# Changing a minibinder against a bacterial NlpC/P60 protein

The target was a bacterial protein containing an NlpC/P60 domain. Its binding site consisted mostly of loops, with charged and polar side chains interspersed with hydrophobic ones.

Target sequence: MSKVKLDGYLNKHISEICGVGYNKNSDNHCAHFVSHVLGLNFGYTCGMMVHSSQSAGSIRVQEIFPKCKQVGSWDTLNDSLECGLVFITRASNVNIQDKTMLNVPRKHVGIFYGKDIKKVWHYSNSRNRVVSQSIEEFSYHYRAPDNALFWGSFPEGIRL

Starting binder, 64 residues: DELDFIDRFHDFEQFFEYLRRRGRIRSRSDLEAVARELARRYLSSPEDREEAREEAERFRRRYL

Backbone model:
């Protein structure tokens, strides 16, 4: 069951999830967590950061976003999509039509799940562990007023 | 190229500090050169440019 799998990650440090040793608290692990949960290895990976040939996970938010089958602003989320990716960044960083996201700081990604009320499982870099939050709580991840939420359906062949 | 890895960091200030520790930023002139290159490569929006400018100014004041 997808929620049971996601809850199994709660409170884990990235070192309990990543087997190749890319686990310093000073690094951004939001995409890193998502990629290990979903088996994503697009673009630059945690293995490349530590010069390992082992199977590894994608670590760049802007490299995951284009690989989603569909993307959109959060307010366009279809009620039938109960599980997927949620992103927060400045709206100006995102081009939905091109499925692109700029290579800039202050981008975050999590996995949302829920039929009527959705929650987000994501790696909190400030707490150095996996947490879950309501969509509303997640929407405050960055304080700038032009931040926005975006959804993405899982890439081809990927399921939770 | 170290500038390509800007997304590894939580914000622009953390990235500038990383570059300072590596000797890439030793002066206001170095910081301005890095900021100009970032804007050329990655910062297409006024909001991102303003954020980068604010964080660069905070970095300059803290580390001179």
């Amino acid at each position: 069951m997808s929620k049971v799998k996601l809850d199994g990650y709660l409170n884990k440090h990235i070192s309990e999830i990543c087997g190749v040793g890319y686990n310093k608290n000073s690094d951004n692990h939001c995409a890193h967590f998502v990629s290990h949960v979903l088996g994503l290895n697009f673009g630059y990976t945690c293995g490349m950061m530590v010069h390992s040939s082992q199977s590894a996970g994608s670590i760049r938010v802007q490299e995951i976003f284009p690989k989603c089958k569909q993307v959109g602003s959060w307010d366009t989320l279809n009620d039938s999509l109960e599980c997927g990716l949620v992103f927060i960044t400045r709206a100006s960083n995102v081009n939905i039509q091109d499925k692109t996201m700029l290579n800039v700081p202050r981008k975050h990604v999590g996995i949302f799940y829920g039929k009527d009320i959705k929650k987000v499982w994501h790696y909190s870099n400030s707490r150095n562990r996996v947490v879950s939050q309501s969509i509303e709580e997640f929407s405050y991840h960055y304080r700038a007023p032009d931040n926005a939420l975006f959804w993405g359906s899982f890439p081809e062949g990927i399921r939770l | 190229d170290e500038l390509d890895f800007i997304d590894r960091f939580h914000d622009f200030e953390q990235f500038f500090e990383y570059l300072r520790r590596r000797g890439r930023i030793r002066s206001r002139s170095d910081l301005e050169a890095v900021a100009r290159e970032l804007a050329r490569r990655y910062l297409s929006s006024p909001e991102d440019r303003e954020e980068a400018r604010e964080e660069a100014e905070r970095f300059r004041r803290r580390y001179l």

All structures and outcomes here were computed rather than measured, so they are plausible but untested. Every change was made to the binder, and target residues are always marked as such.

## D to L at position 7, R to H at position 8

D7 formed a salt bridge with target R60 and hydrogen-bonded to target Q62, while R8 paired with target D27. The variant showed poorer predicted binding than the starting design. It could not be placed reliably, perhaps because both charge pairs were removed.

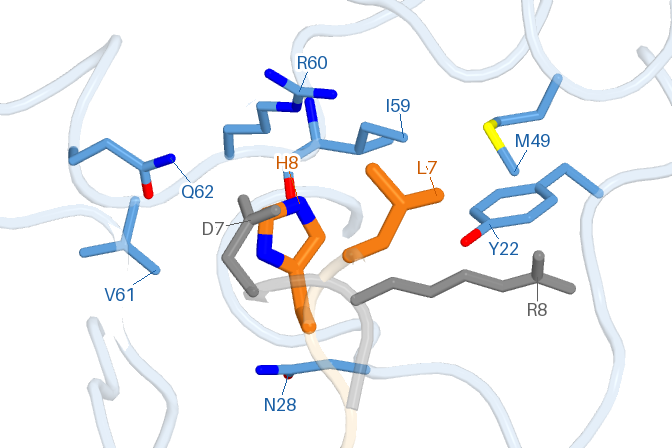
D7 to L and R8 to H, overlaid on the earlier pose, with old side chains gray, new ones orange and target residues, including R60 and Q62, blue. In every panel, a dashed line is a polar contact in that particular model; a bond that most other predictions lack is treated as absent in the text.

## I to T at position 6

I6 rested against target N103 and P105. Predicted binding strength seemed lower than for the starting design. No dependable pose emerged; threonine's hydroxyl probably suited the nonpolar proline ring poorly.

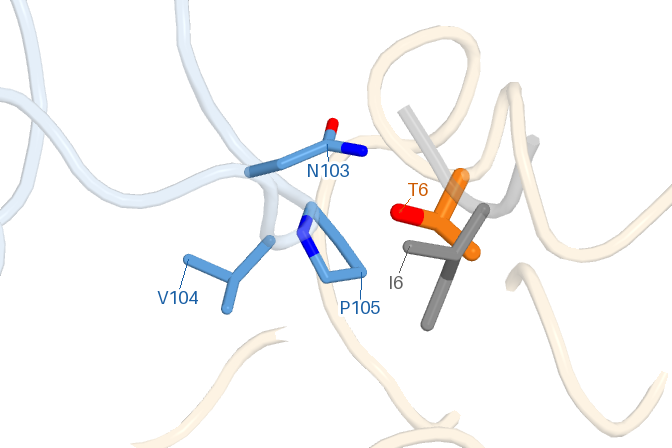
I6 to T beside target N103, V104 and P105.

## E to K at position 55

E55 paired with target R106. By the model's reckoning, the variant bound about as well as the starting design, which remained the current lead. K55 found no steady partner, suggesting that this salt bridge was dispensable.

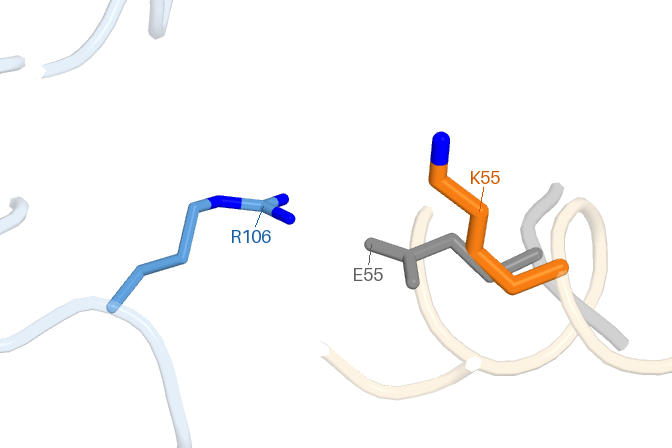
E55 to K beside target R106.

## D to T at position 11, S to T at position 45

D11 formed a salt bridge with target R106, and S45 hydrogen-bonded to target S92. The predicted effect was favorable, and this variant became the current lead. Each threonine lay against the same partner as before. Packing may have outweighed the lost polar bonds, but neither change was tested alone.

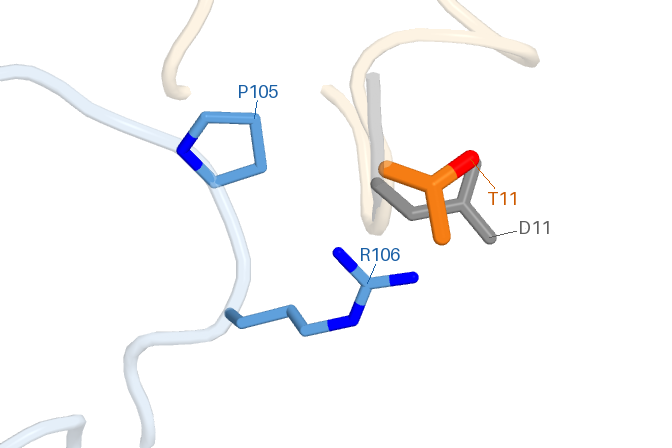
D11 to T beside target P105 and R106.

## D to G at position 7, H to Q at position 10

D7 touched target R60, Q62 and N103, while H10 lay against target N28 and N125. Computed affinity came out ahead of the current lead, and both changes were kept.

The G7 backbone hydrogen-bonded to target N103 and K107, and Q10 to target Y142. R8 also gained a hydrogen bond to target Y22, and F9 a backbone bond to target R106. Together, the changes probably let this segment settle differently against the target's loops.

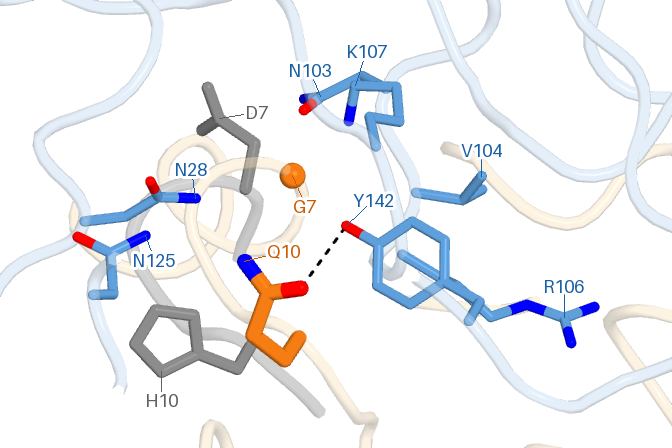
D7 to G and H10 to Q among target N103, K107 and Y142.

## F to I at position 5

F5, in the first helix, nestled against target Y44 and M49. The model predicted severely impaired binding relative to the current lead. I5 only grazed target R60, and R8 lost its salt bridge. Isoleucine apparently lacked the reach and flat face that this hydrophobic patch required.

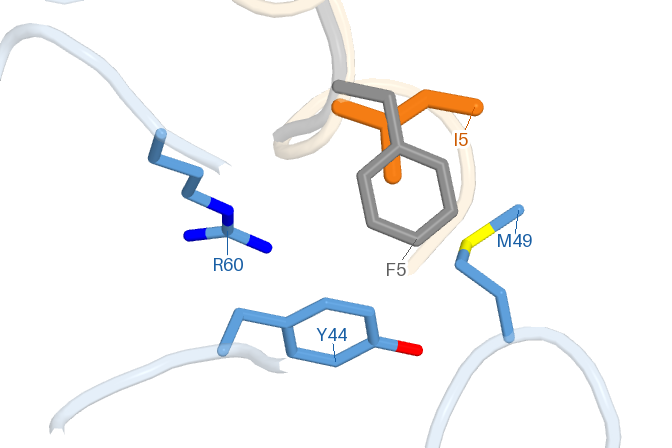
F5 to I near target Y44, M49 and R60.

## F to V at position 5

This change also replaced the ring lying against target Y44 and M49. The variant showed far poorer predicted binding. It had no reliable pose, again suggesting that a smaller, branched side chain could not stand in for phenylalanine.

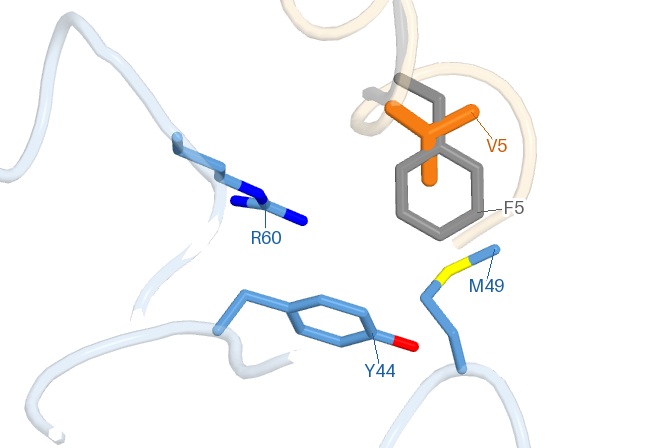
F5 to V near target Y44, M49 and R60.

## F to L at position 9

The loop residue F9 shared a backbone hydrogen bond with target R106. Modelled binding strength seemed far lower than for the current lead, and the pose was uncertain. A backbone contact did not explain this, though the ring may have supported the binder's own loop.

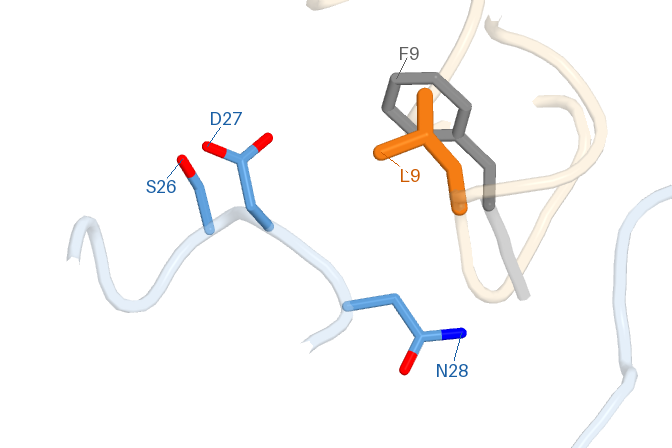
F9 to L near target S26, D27 and N28.

## R to Y at position 8

R8 bonded to target Y22, D27 and N28 and leaned on target M49 and R60. The model rated the variant about as good a binder as the current lead, and arginine stayed. Y8 kept hydrogen bonds to target Y22 and N28 and packed more broadly, reaching target I59, which plausibly offset the lost salt bridge.

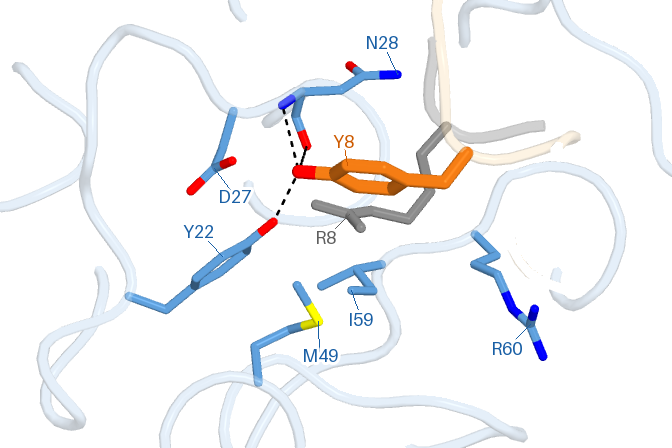
R8 to Y among target Y22, D27, N28 and I59.

## T to L at position 11

T11, also in the loop, only brushed target P105. The predicted effect on binding was strongly unfavorable. The variant could not be placed with confidence, and so slight a contact offered no explanation; leucine may have altered the loop's shape.

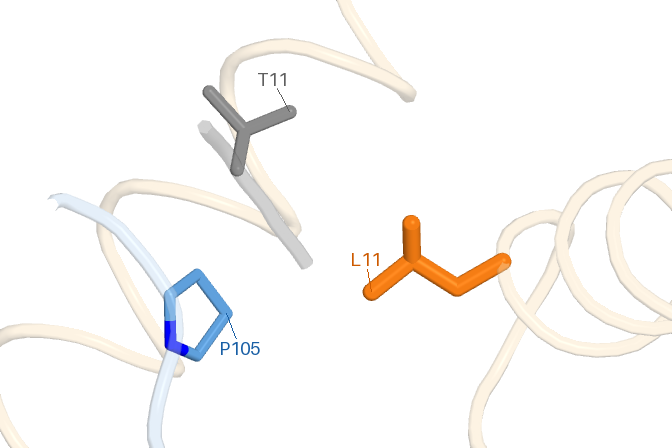
T11 to L near target P105, overlaid on the earlier pose.

## I to V at position 6

I6 still sat against target N103 and P105. Predicted affinity came out ahead, making this variant the current lead. V6 kept both partners, so the contacts did not explain the gain. Valine resembles threonine in shape, which suggested that nonpolar character mattered here.

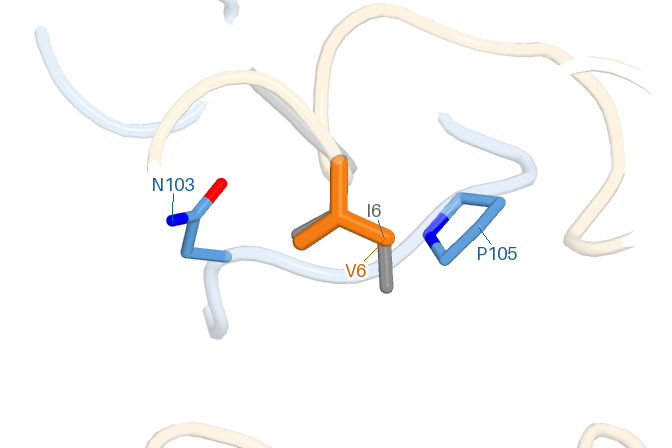
I6 to V beside target N103 and P105.

## S to N at position 44, E to Q at position 47

S44 skimmed target L102, and E47, in the fourth helix, lay against target R90. The model predicted impaired binding relative to the current lead. Both contacts persisted, leaving the cause unclear, although losing a negative charge near arginine may have contributed.

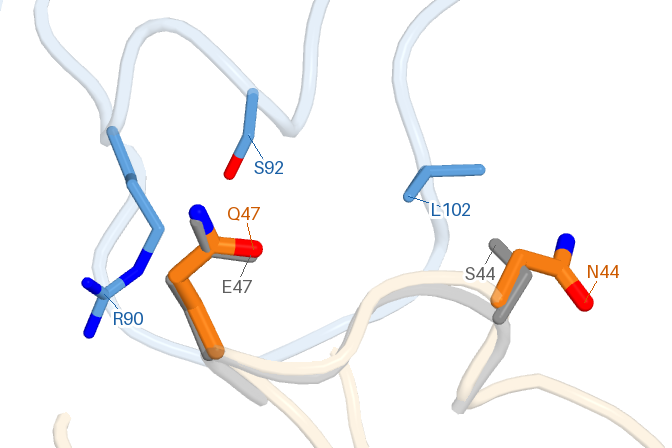
S44 to N and E47 to Q near target R90, S92 and L102.

## E to G at position 51

E51 formed salt bridges with target R90 and R106. The variant showed poorer predicted binding. G51 made no lasting contact, and Q10 lost a backbone bond to target R106. The missing charge probably mattered, and glycine may also have loosened the fourth helix.

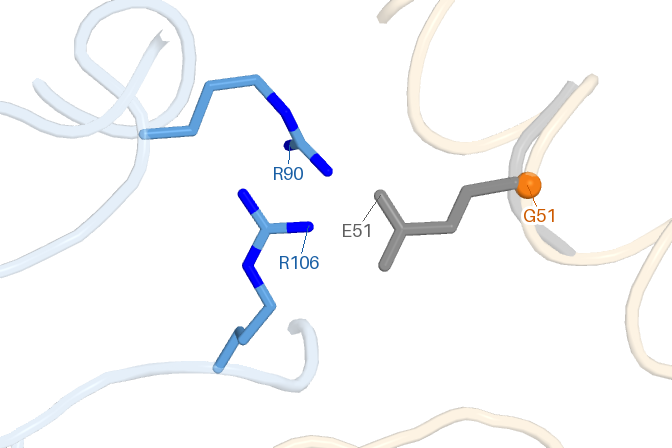
E51 to G near target R90 and R106.

## D to N at position 48

D48 paired with target R90 and touched target V104. Predicted binding strength seemed higher than for the current lead, and the change was kept. N48 still touched target V104 but now hydrogen-bonded to target N93. With E47 and E51 already near target R90, a neutral amide may have been more useful than another acid.

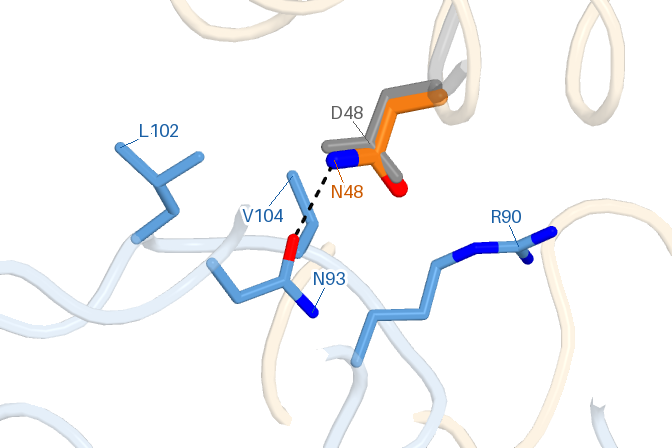
D48 to N among target R90, N93 and V104.

## V to S at position 6, E to I at position 55

V6 rested on target N103 and P105, and E55 paired with target R106. By the model's reckoning, this was a much weaker binder than the current lead. S6 made only glancing contacts, I55 had no steady partner, and F5 left target Y44. Earlier single changes pointed toward the polar serine, but this variant could not separate the two.

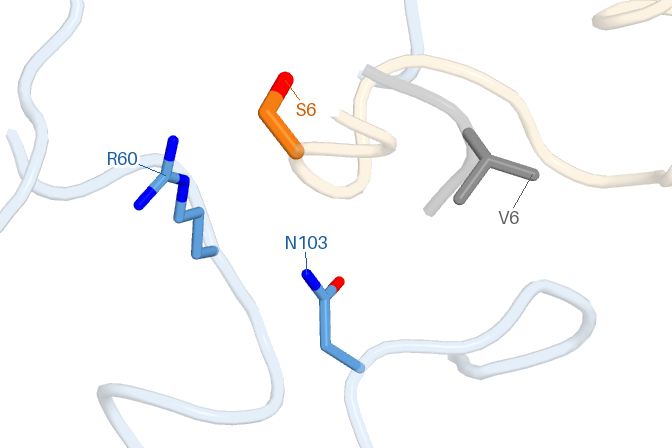
V6 to S near target R60 and N103, with the old binder overlaid on the new pose.

## G to E at position 7, Q to E at position 10

The G7 backbone bonded to target N103 and K107, and Q10 to target R106 and Y142. The predicted effect was unfavorable. E7 gained a salt bridge with target K107 and E10 a hydrogen bond to target N125, but R8 lost its bond to target Y22. The new contacts probably came at the cost of shifting the segment.

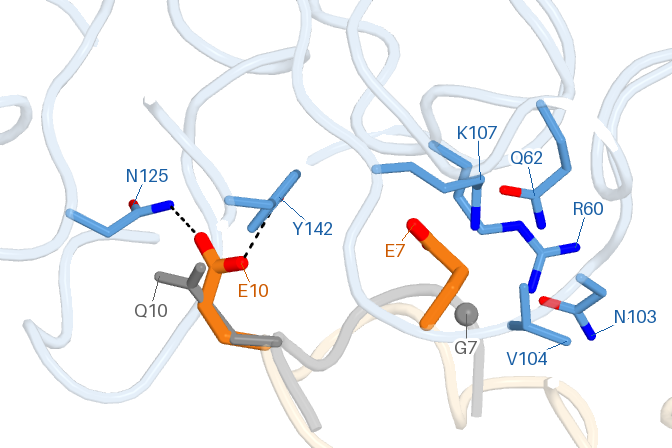
G7 to E and Q10 to E among target R60, K107, N125 and Y142.

## Y to F at position 42

Y42, in the third helix, lay against target N103. Computed affinity came out far behind the current lead, with no trustworthy pose. Only a hydroxyl had been removed, so it may have played a polar or structural role that the packing contact did not reveal.

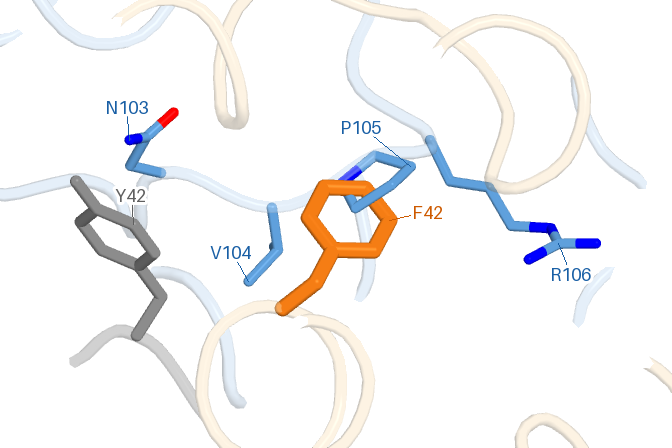
Y42 to F near target N103 and P105, overlaid on the earlier pose.

## R to Y at position 8, alongside V6 and N48

R8 still bonded to target Y22, D27 and N28. The model predicted essentially unaltered binding, and the current lead stayed. Y8 again seemed to trade the salt bridge for ring packing against target Y22 and I59.

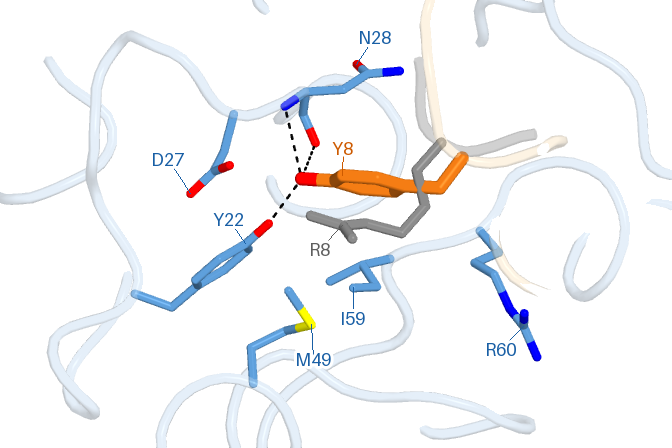
R8 to Y among target Y22, N28, I59 and R60.

## The final design and what the target favored

The best design carried V6, G7, Q10, T11, T45 and N48, and was predicted to bind far better than the start, with a confidently modelled interface.

Final sequence: DELDFVGRFQTFEQFFEYLRRRGRIRSRSDLEAVARELARRYLSTPENREEAREEAERFRRRYL

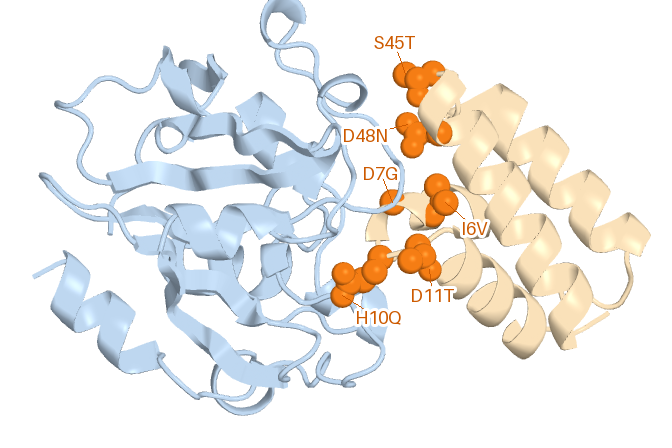
The final complex, with the target pale blue, the binder pale orange and side chains that differ from the start as orange spheres.

Much of the interface rested on the binder's first helix and the following loop. The predictions favored phenylalanine at position 5 against target Y44 and M49, and a small hydrophobic residue at 6 against target P105. They preferred G7 and Q10 as a pair, reaching target N103, K107 and Y142, and accepted arginine or tyrosine at 8. In the fourth helix, they favored an acid at 51 between target R90 and R106, possibly another at 47, and a neutral amide at 48, while position 55 tolerated charge reversal.

The predictions argued against smaller branched residues at 5, polar ones at 6, and paired glutamates at 7 and 10. They also favored keeping F9, T11 and Y42, where replacements were costly despite modest contacts with the target.